# Mutating a nanobody against an anti-sigma factor antagonist

The nanobody covered a largely hydrophobic helical face on an anti-sigma factor antagonist from Nocardiaceae, along with the loops beside it. Every structure and binding outcome here was predicted by computation, and none was measured.

Target sequence: MTVTEPVADFIAHIADQEPPAHTTRYSLDSESYSADYAVLRASGELDMSARVDFVETLDRMATENAHVRVDLSEVSFMYSGVANAIIDNARINDGTVSVFAPTRPVRMILDVLGGGDLVVDQ

Starting nanobody: EVQLQASGGGLVQPGGSLRLSCAASGITVSDYIMSWYRQAPGKQREVVATILEGGNTDYQDSVEGRFTISRDMAKNTVYLQMNSLKPEDTAVYFCNALGLNLSDGDYWGQGTQVTVSS

In silico complex, binder last:
């Protein structure tokens, strides 16, 4: 079942998905804008519990699209292990993934981990 | 109240060494992005070394291999070991603690002067 979709009811398909505390801590929303371009929008607190979900979502999107922008502008916290996972996935898919990271802590984490070249200006 | 107390600056000859200390209270250094910045007269403040909450480090190109950032969890203190000092390292050095959570603070210590002169 979809995690989130633009026209989704707020009922949140909780009947059978992941109604757990992790859903209330972060959100990953994917939007396709054309056959070649998609955005992965993250919000909330990307702790270690978000890592697998993030990587699986990004890998699927990078397989399906020529370009994926990872929008981290609504992320309030990012564990450095999640940032490492984003960078590793982007290196495997060289040229496909870019990152929008306008907040200082997220940007500094990416820079320290060697992912600064992935960062784009919105 | 968060306080960052920077110390260890001084006058040293080229090629010498100094160790700066940043003793923190009101925060736990391993929960923050800890950095050393410096500001030379007439220049903008620039980051010199950073240590992430997970322990990863990064350095400004001009100091890599000469400076080492580290921390002592028991003393809640961050250090900058500066070796092979050059006149261009002359600056006021500042300790910074930046919260990983946007609701956390961005804190600065008072500067400590480092002067490298023969």

Numbering ran sequentially along each chain, without an antibody scheme. The target's helix presented R104, P105, M108, I109, V112 and L113, with S76, F77 and S80 nearby. Each design mutated the incumbent, the best binder so far, and was compared with it.

## Design 1

Applied to the starting binder, L to I at position 102 and D to E at position 106 were predicted to benefit binding. In CDR3, I102 kept the backbone hydrogen bond to target S76, and the longer E106 kept the salt bridge to target R104. Binder N96 lost its hydrogen bond to R104, so the contacts did not explain the gain. Both mutations were carried forward.

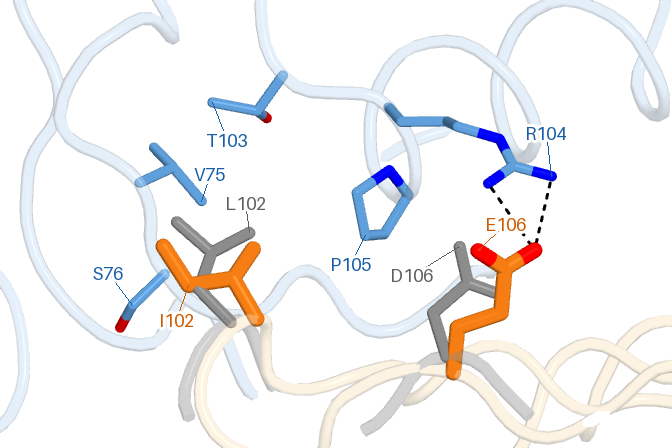
L to I at 102 and D to E at 106 near target S76, R104 and P105, with old side chains gray, new ones orange and target residues blue. Dashes in these pictures mark polar contacts in a single prediction; the text goes by what most predictions agree on, which may be fewer bonds.

## Design 2

For G to I at position 54, N to V at position 56 and N to R at position 101, the model expected binding to rise. In CDR2, I54 packed against target S80, which glycine had only grazed, and V56 offered target L113 a nonpolar partner. In CDR3, R101 turned a hydrogen bond with target E45 into a salt bridge and stayed against F77. Binder L98 also reached target M108. Any of these could have helped, and the design became the incumbent.

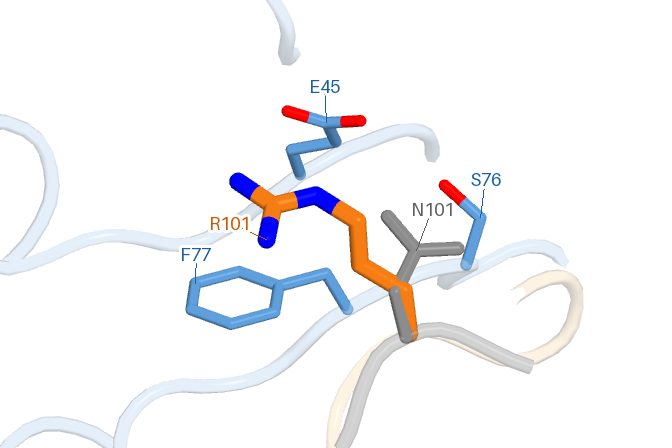
N to R at 101, with target E45, S76 and F77.

## Design 3

The variant with T to A at position 50, I to E at position 102 and E to R at position 106 fell far short of the incumbent in predicted binding. No reliable pose emerged. Binder R106 would have faced the like charge of target R104, E102 put a charge where isoleucine had packed on target P105, and A50 offered target V112 less surface.

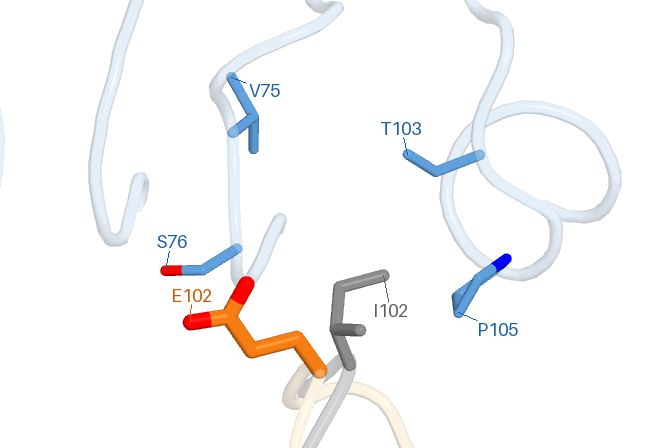
I to E at 102, overlaid on the earlier pose, with target S76, T103 and P105.

## Design 4

With I to T at position 33, V to P at position 56 and L to F at position 100, predicted binding appeared greatly diminished. The complex could not be modelled with confidence. I33 in CDR1 had covered target M108 and I109, and L100 in CDR3 had lain against target F77 and I109. A polar threonine and a bulky ring may have spoiled that fit, while proline could have distorted CDR2.

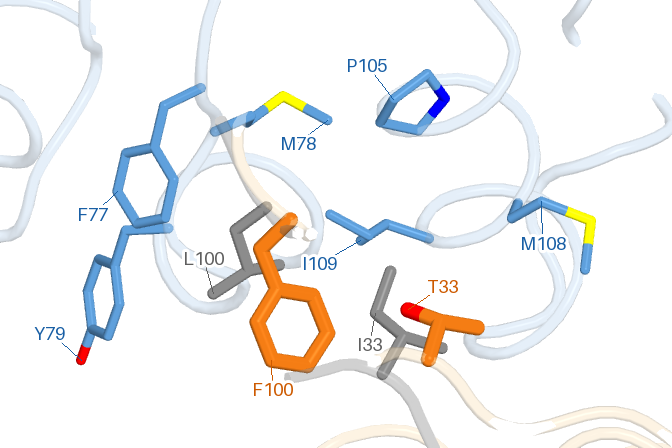
L to F at 100 and I to T at 33, with target F77, M108 and I109.

## Design 5

Once L to H at position 52 and N to Q at position 96 were introduced, the modelled interaction weakened sharply. The binder's placement became uncertain. L52 in CDR2 had nestled among target I109, V112 and L113, a poor setting for a polar ring. Binder N96 had only brushed target R104, making histidine the likelier cause.

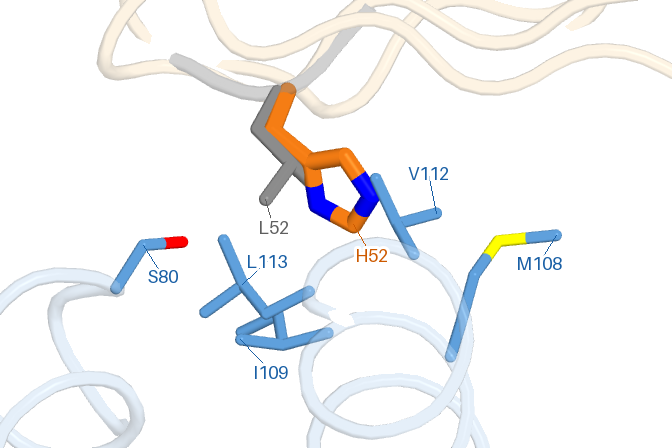
L to H at 52, overlaid on the earlier pose, with target I109, V112 and L113.

## Design 6

Relative to the incumbent, I to G at position 54 with R to S at position 101 was predicted to bind worse. Glycine gave up the packing on target S80. Serine lost the salt bridge to target E45 and scarcely reached F77. This supported the value of I54 and R101 as a pair, without separating them.

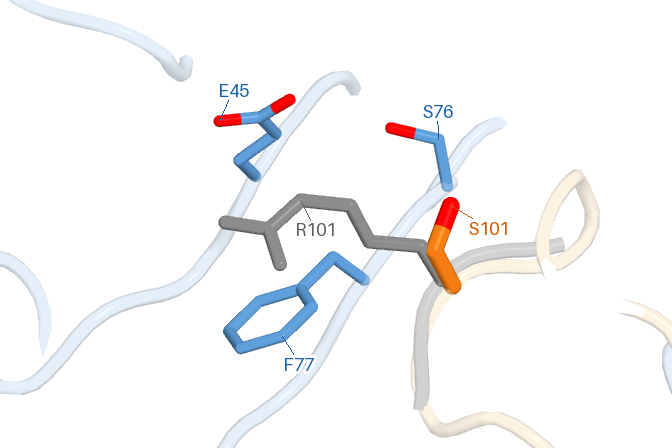
R to S at 101, with target E45, S76 and F77.

## Design 7

Together, L to E at position 52, T to D at position 57 and G to D at position 99 were predicted to be highly detrimental. No dependable pose was found. Binder T57 and G99 had been marginal neighbours of target V112 and P105, respectively. E52 would have buried a charge on the hydrophobic helix, probably at a steep cost.

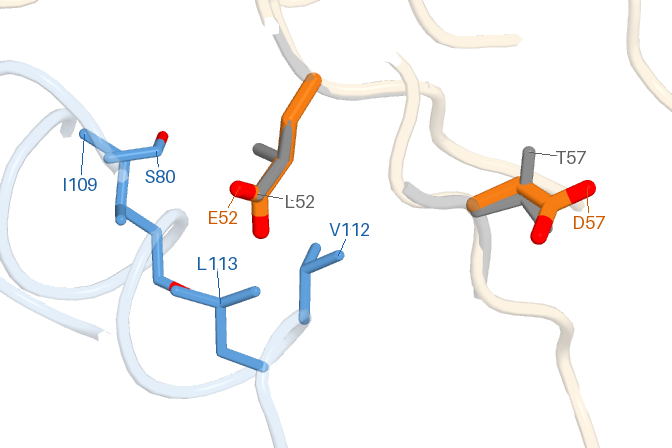
L to E at 52 and T to D at 57, overlaid on the earlier pose, with target I109, V112 and L113.

## Design 8

For L to T at position 100 and E to L at position 106, the model expected binding to fall steeply. It settled on no convincing pose. Threonine offered less nonpolar surface to target F77 and I109, and leucine could not pair with the charge of target R104.

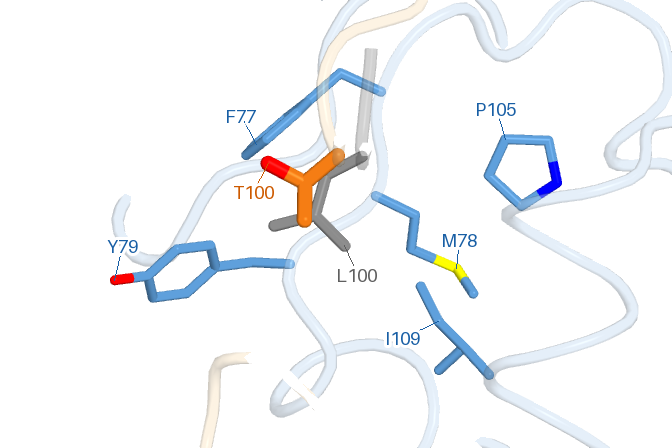
L to T at 100, overlaid on the earlier pose, with target F77 and I109.

## Design 9

The variant with L to Y at position 100 and I to S at position 102 badly underperformed the incumbent in predicted binding. Y100 still lay on target F77 and I109. S102, however, lost the backbone hydrogen bond to target S76 and the packing on T103 and P105. The larger side chain may have held that stretch of CDR3 in place, though tyrosine could have shared the blame.

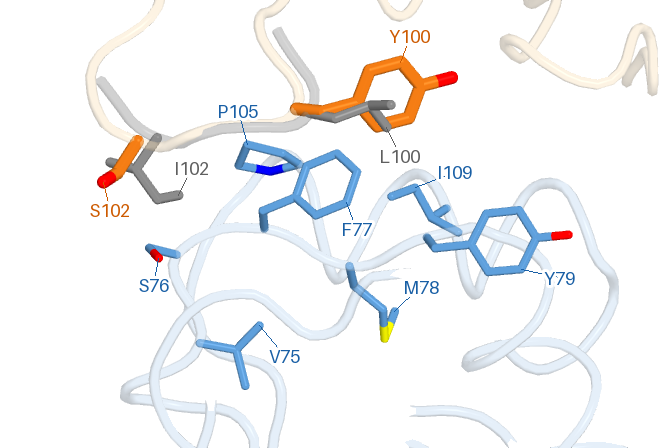
L to Y at 100 and I to S at 102, with target S76, F77, P105 and I109.

## Design 10

With T to W at position 50 and D to S at position 58, predicted binding appeared diminished. Both CDR2 positions stayed against target V112, and tryptophan also reached M108. The added contact brought no net benefit, for reasons the contacts left unclear.

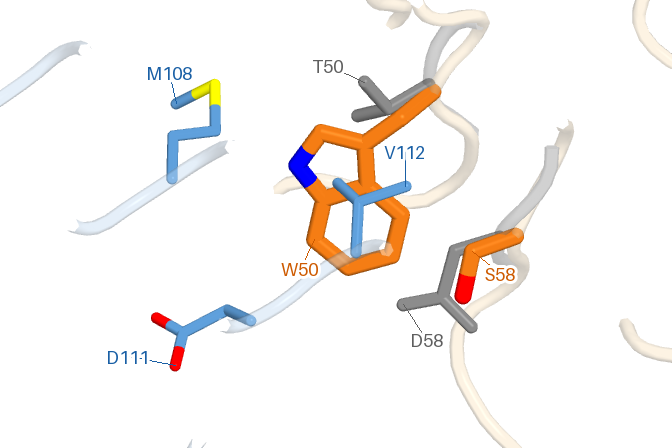
T to W at 50 and D to S at 58, with target M108, D111 and V112.

## Design 11

Once L to M at position 52 and R to H at position 101 were introduced, the modelled interaction persisted at about the same strength. Flexible, nonpolar M52 kept leucine's packing on target I109, V112 and L113. H101 hydrogen-bonded to target E45 and packed on S76 and F77, perhaps offsetting the lost salt bridge. Binder E53 lost its hydrogen bonds to target S80, and I54 its packing there. The incumbent stayed.

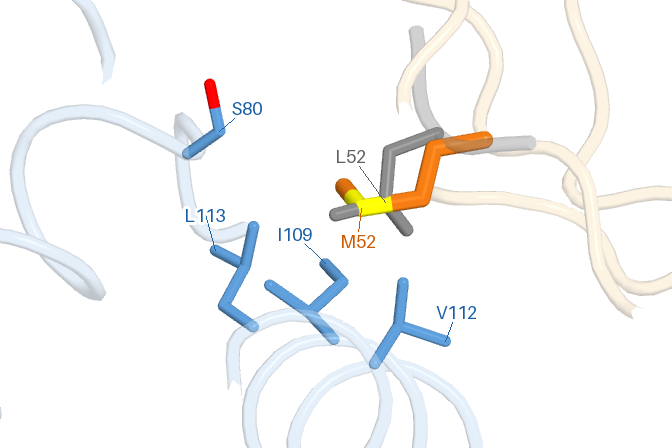
L to M at 52, with target I109, V112 and L113.

## Design 12

Relative to the incumbent, E to Q at position 53, G to N at position 99 and E to S at position 106 were predicted to bind far worse. The pose was unresolved. Binder E53 had hydrogen-bonded to target S80, which glutamine might also have done. Serine could not replace the salt bridge to target R104, making it a plausible culprit.

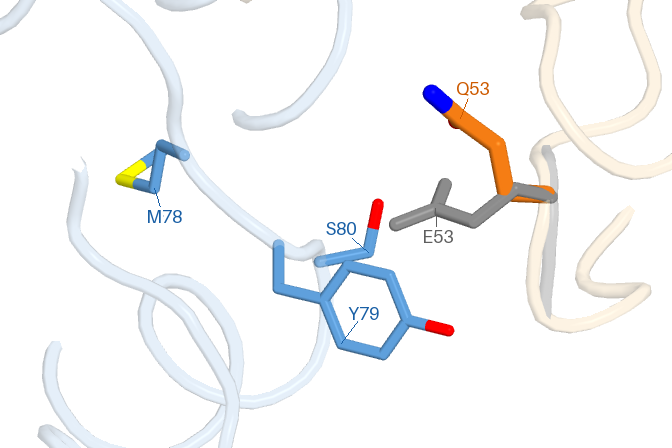
E to Q at 53, overlaid on the earlier pose, with target M78, Y79 and S80.

## Design 13

Applied to the incumbent, L to R at position 52 and I to W at position 102 were predicted to harm binding severely. No trustworthy complex emerged. Arginine brought a charge to the hydrophobic patch around target I109, and tryptophan may have been too large for the space beside target S76 and P105.

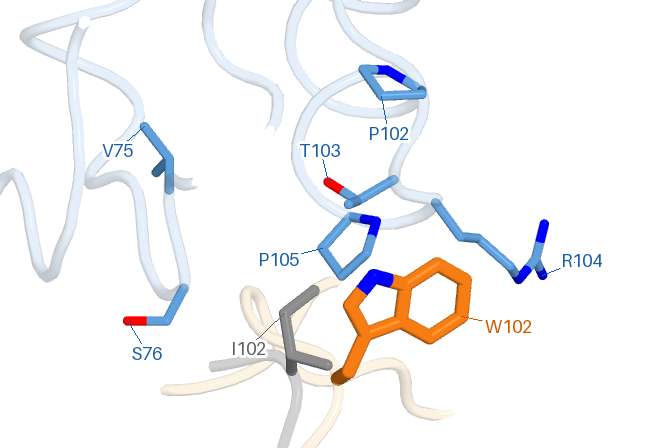
I to W at 102, overlaid on the earlier pose, with target S76, T103 and P105.

## Design 14

For L to Y at position 52, V to A at position 56 and L to I at position 98, the model expected a large drop in binding. It could not place the binder reliably. Tyrosine may have crowded the target helix, while alanine offered target L113 less surface. Binder L98 had packed on target R104, P105 and M108, where isoleucine's different branching might have fitted poorly.

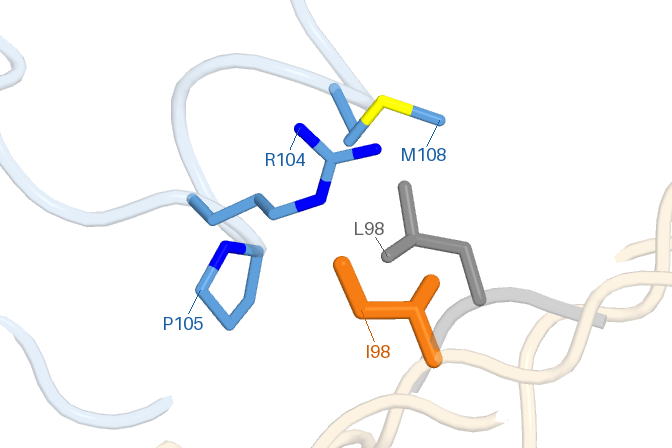
L to I at 98, with target R104, P105 and M108.

## Design 15

The variant with T to I at position 50, E to M at position 53 and D to L at position 58 trailed the incumbent widely in predicted binding. The pose shifted. L58 stayed on target V112, but I50 moved to target M1, and M53 made no stable contact. Binder I54 met target F10, while binder I33 left target M108 and I109, and L52 left I109. Replacing polar residues with hydrophobic ones may have made the original placement less specific.

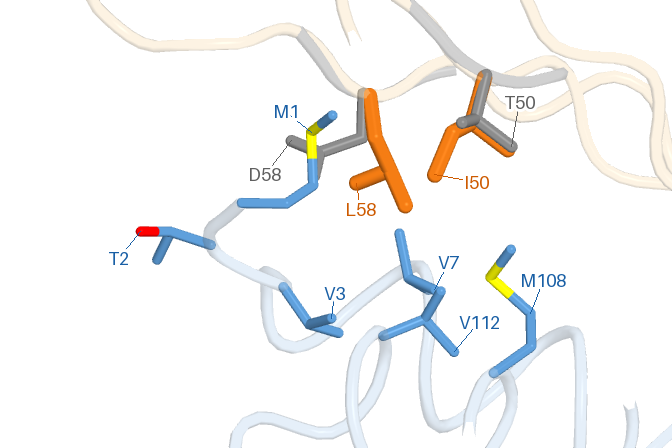
D to L at 58 and T to I at 50, with the old binder overlaid on the new pose near target M1 and V112.

## Design 16

With V to I at position 29 and G to A at position 99, predicted binding appeared enhanced. Position 29 in CDR1 had no lasting target contact before or after, and A99, like glycine, only skimmed target P105. The contacts offered no explanation, although alanine might have stiffened CDR3. Both mutations joined the incumbent.

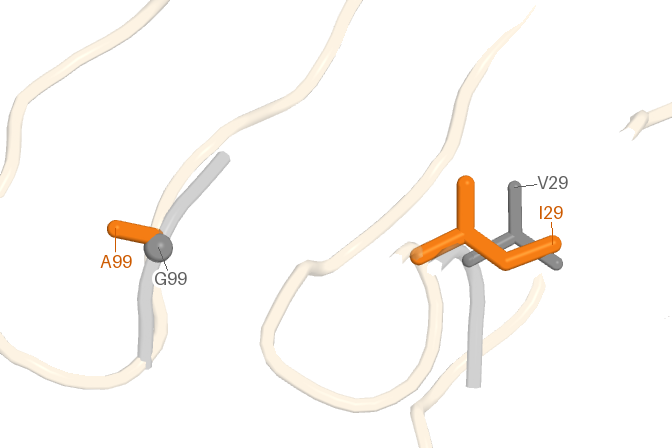
G to A at 99 and V to I at 29, with no target residue close enough to be drawn.

## Design 17

Once I to M at position 33 and A to F at position 99 were introduced, the modelled interaction weakened greatly. M33 kept target M108 and I109 but lost P105, and F99 only grazed target F77 and P105. Binder L98 came off target R104, suggesting that the local packing had been disturbed.

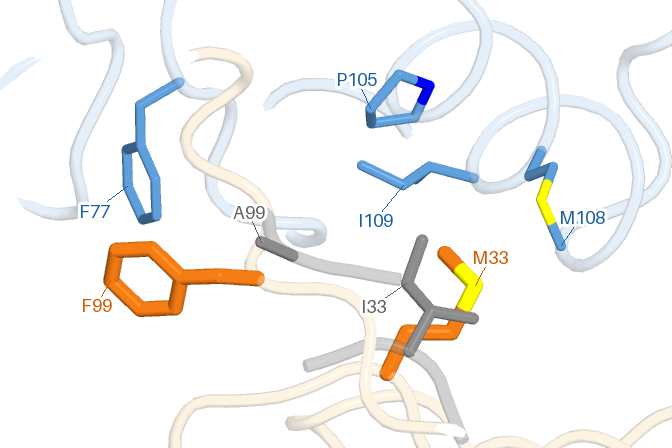
I to M at 33 and A to F at 99, with target F77, P105, M108 and I109.

## Design 18

Relative to the incumbent, L to F at position 52 with V to Y at position 56 was predicted to bind much worse. No credible pose was obtained. Both original residues had packed on target L113, and neighbouring aromatic rings may have been too bulky there.

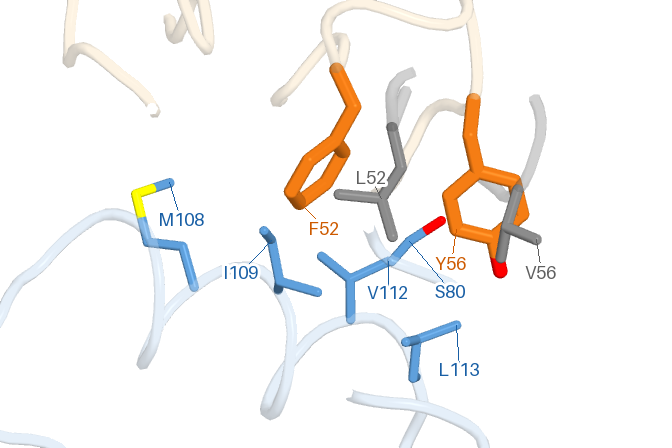
L to F at 52 and V to Y at 56, with target I109, V112 and L113.

## What the predictions favored

Design 16 was the best overall, with a confidently modelled interface and predicted binding far better than the start. It carried I29, I54, V56, A99, R101, I102 and E106.

Final nanobody: EVQLQASGGGLVQPGGSLRLSCAASGITISDYIMSWYRQAPGKQREVVATILEIGVTDYQDSVEGRFTISRDMAKNTVYLQMNSLKPEDTAVYFCNALALRISDGEYWGQGTQVTVSS

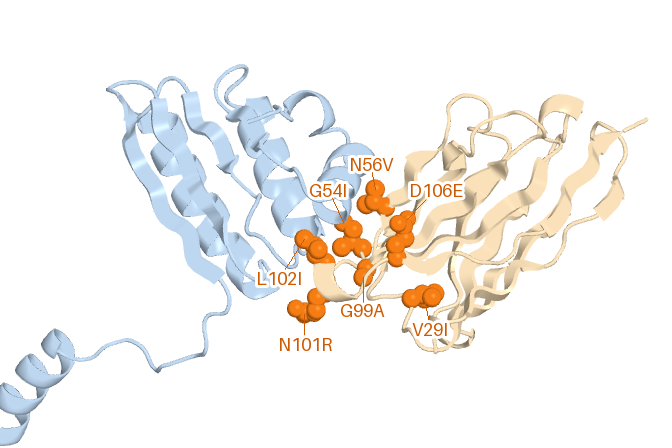
The final complex, with the target pale blue, the binder pale orange and side chains that differ from the start as orange spheres.

Every design combined mutations, so preferences at single positions remained inferences. The predictions favored medium-sized aliphatic side chains over the target's hydrophobic face: binder I33 and L98 around P105, L52 on I109, V112 and L113, V56 on L113, and L100 between F77 and I109. Methionine was tolerated at position 52. Leucine or isoleucine suited position 102, whose backbone bonded to target S76.

Around that core, they favored an acid at binder position 106 for target R104, which binder Y37 also hydrogen-bonded, and arginine or perhaps histidine at 101 for target E45. Binder E53 and I54 met target S80, T50 and D58 flanked target V112, and position 99 did best small.

The predictions argued against charged or aromatic residues at binder position 52, losing the acid at 106, and much larger or more polar replacements at 100 and 102.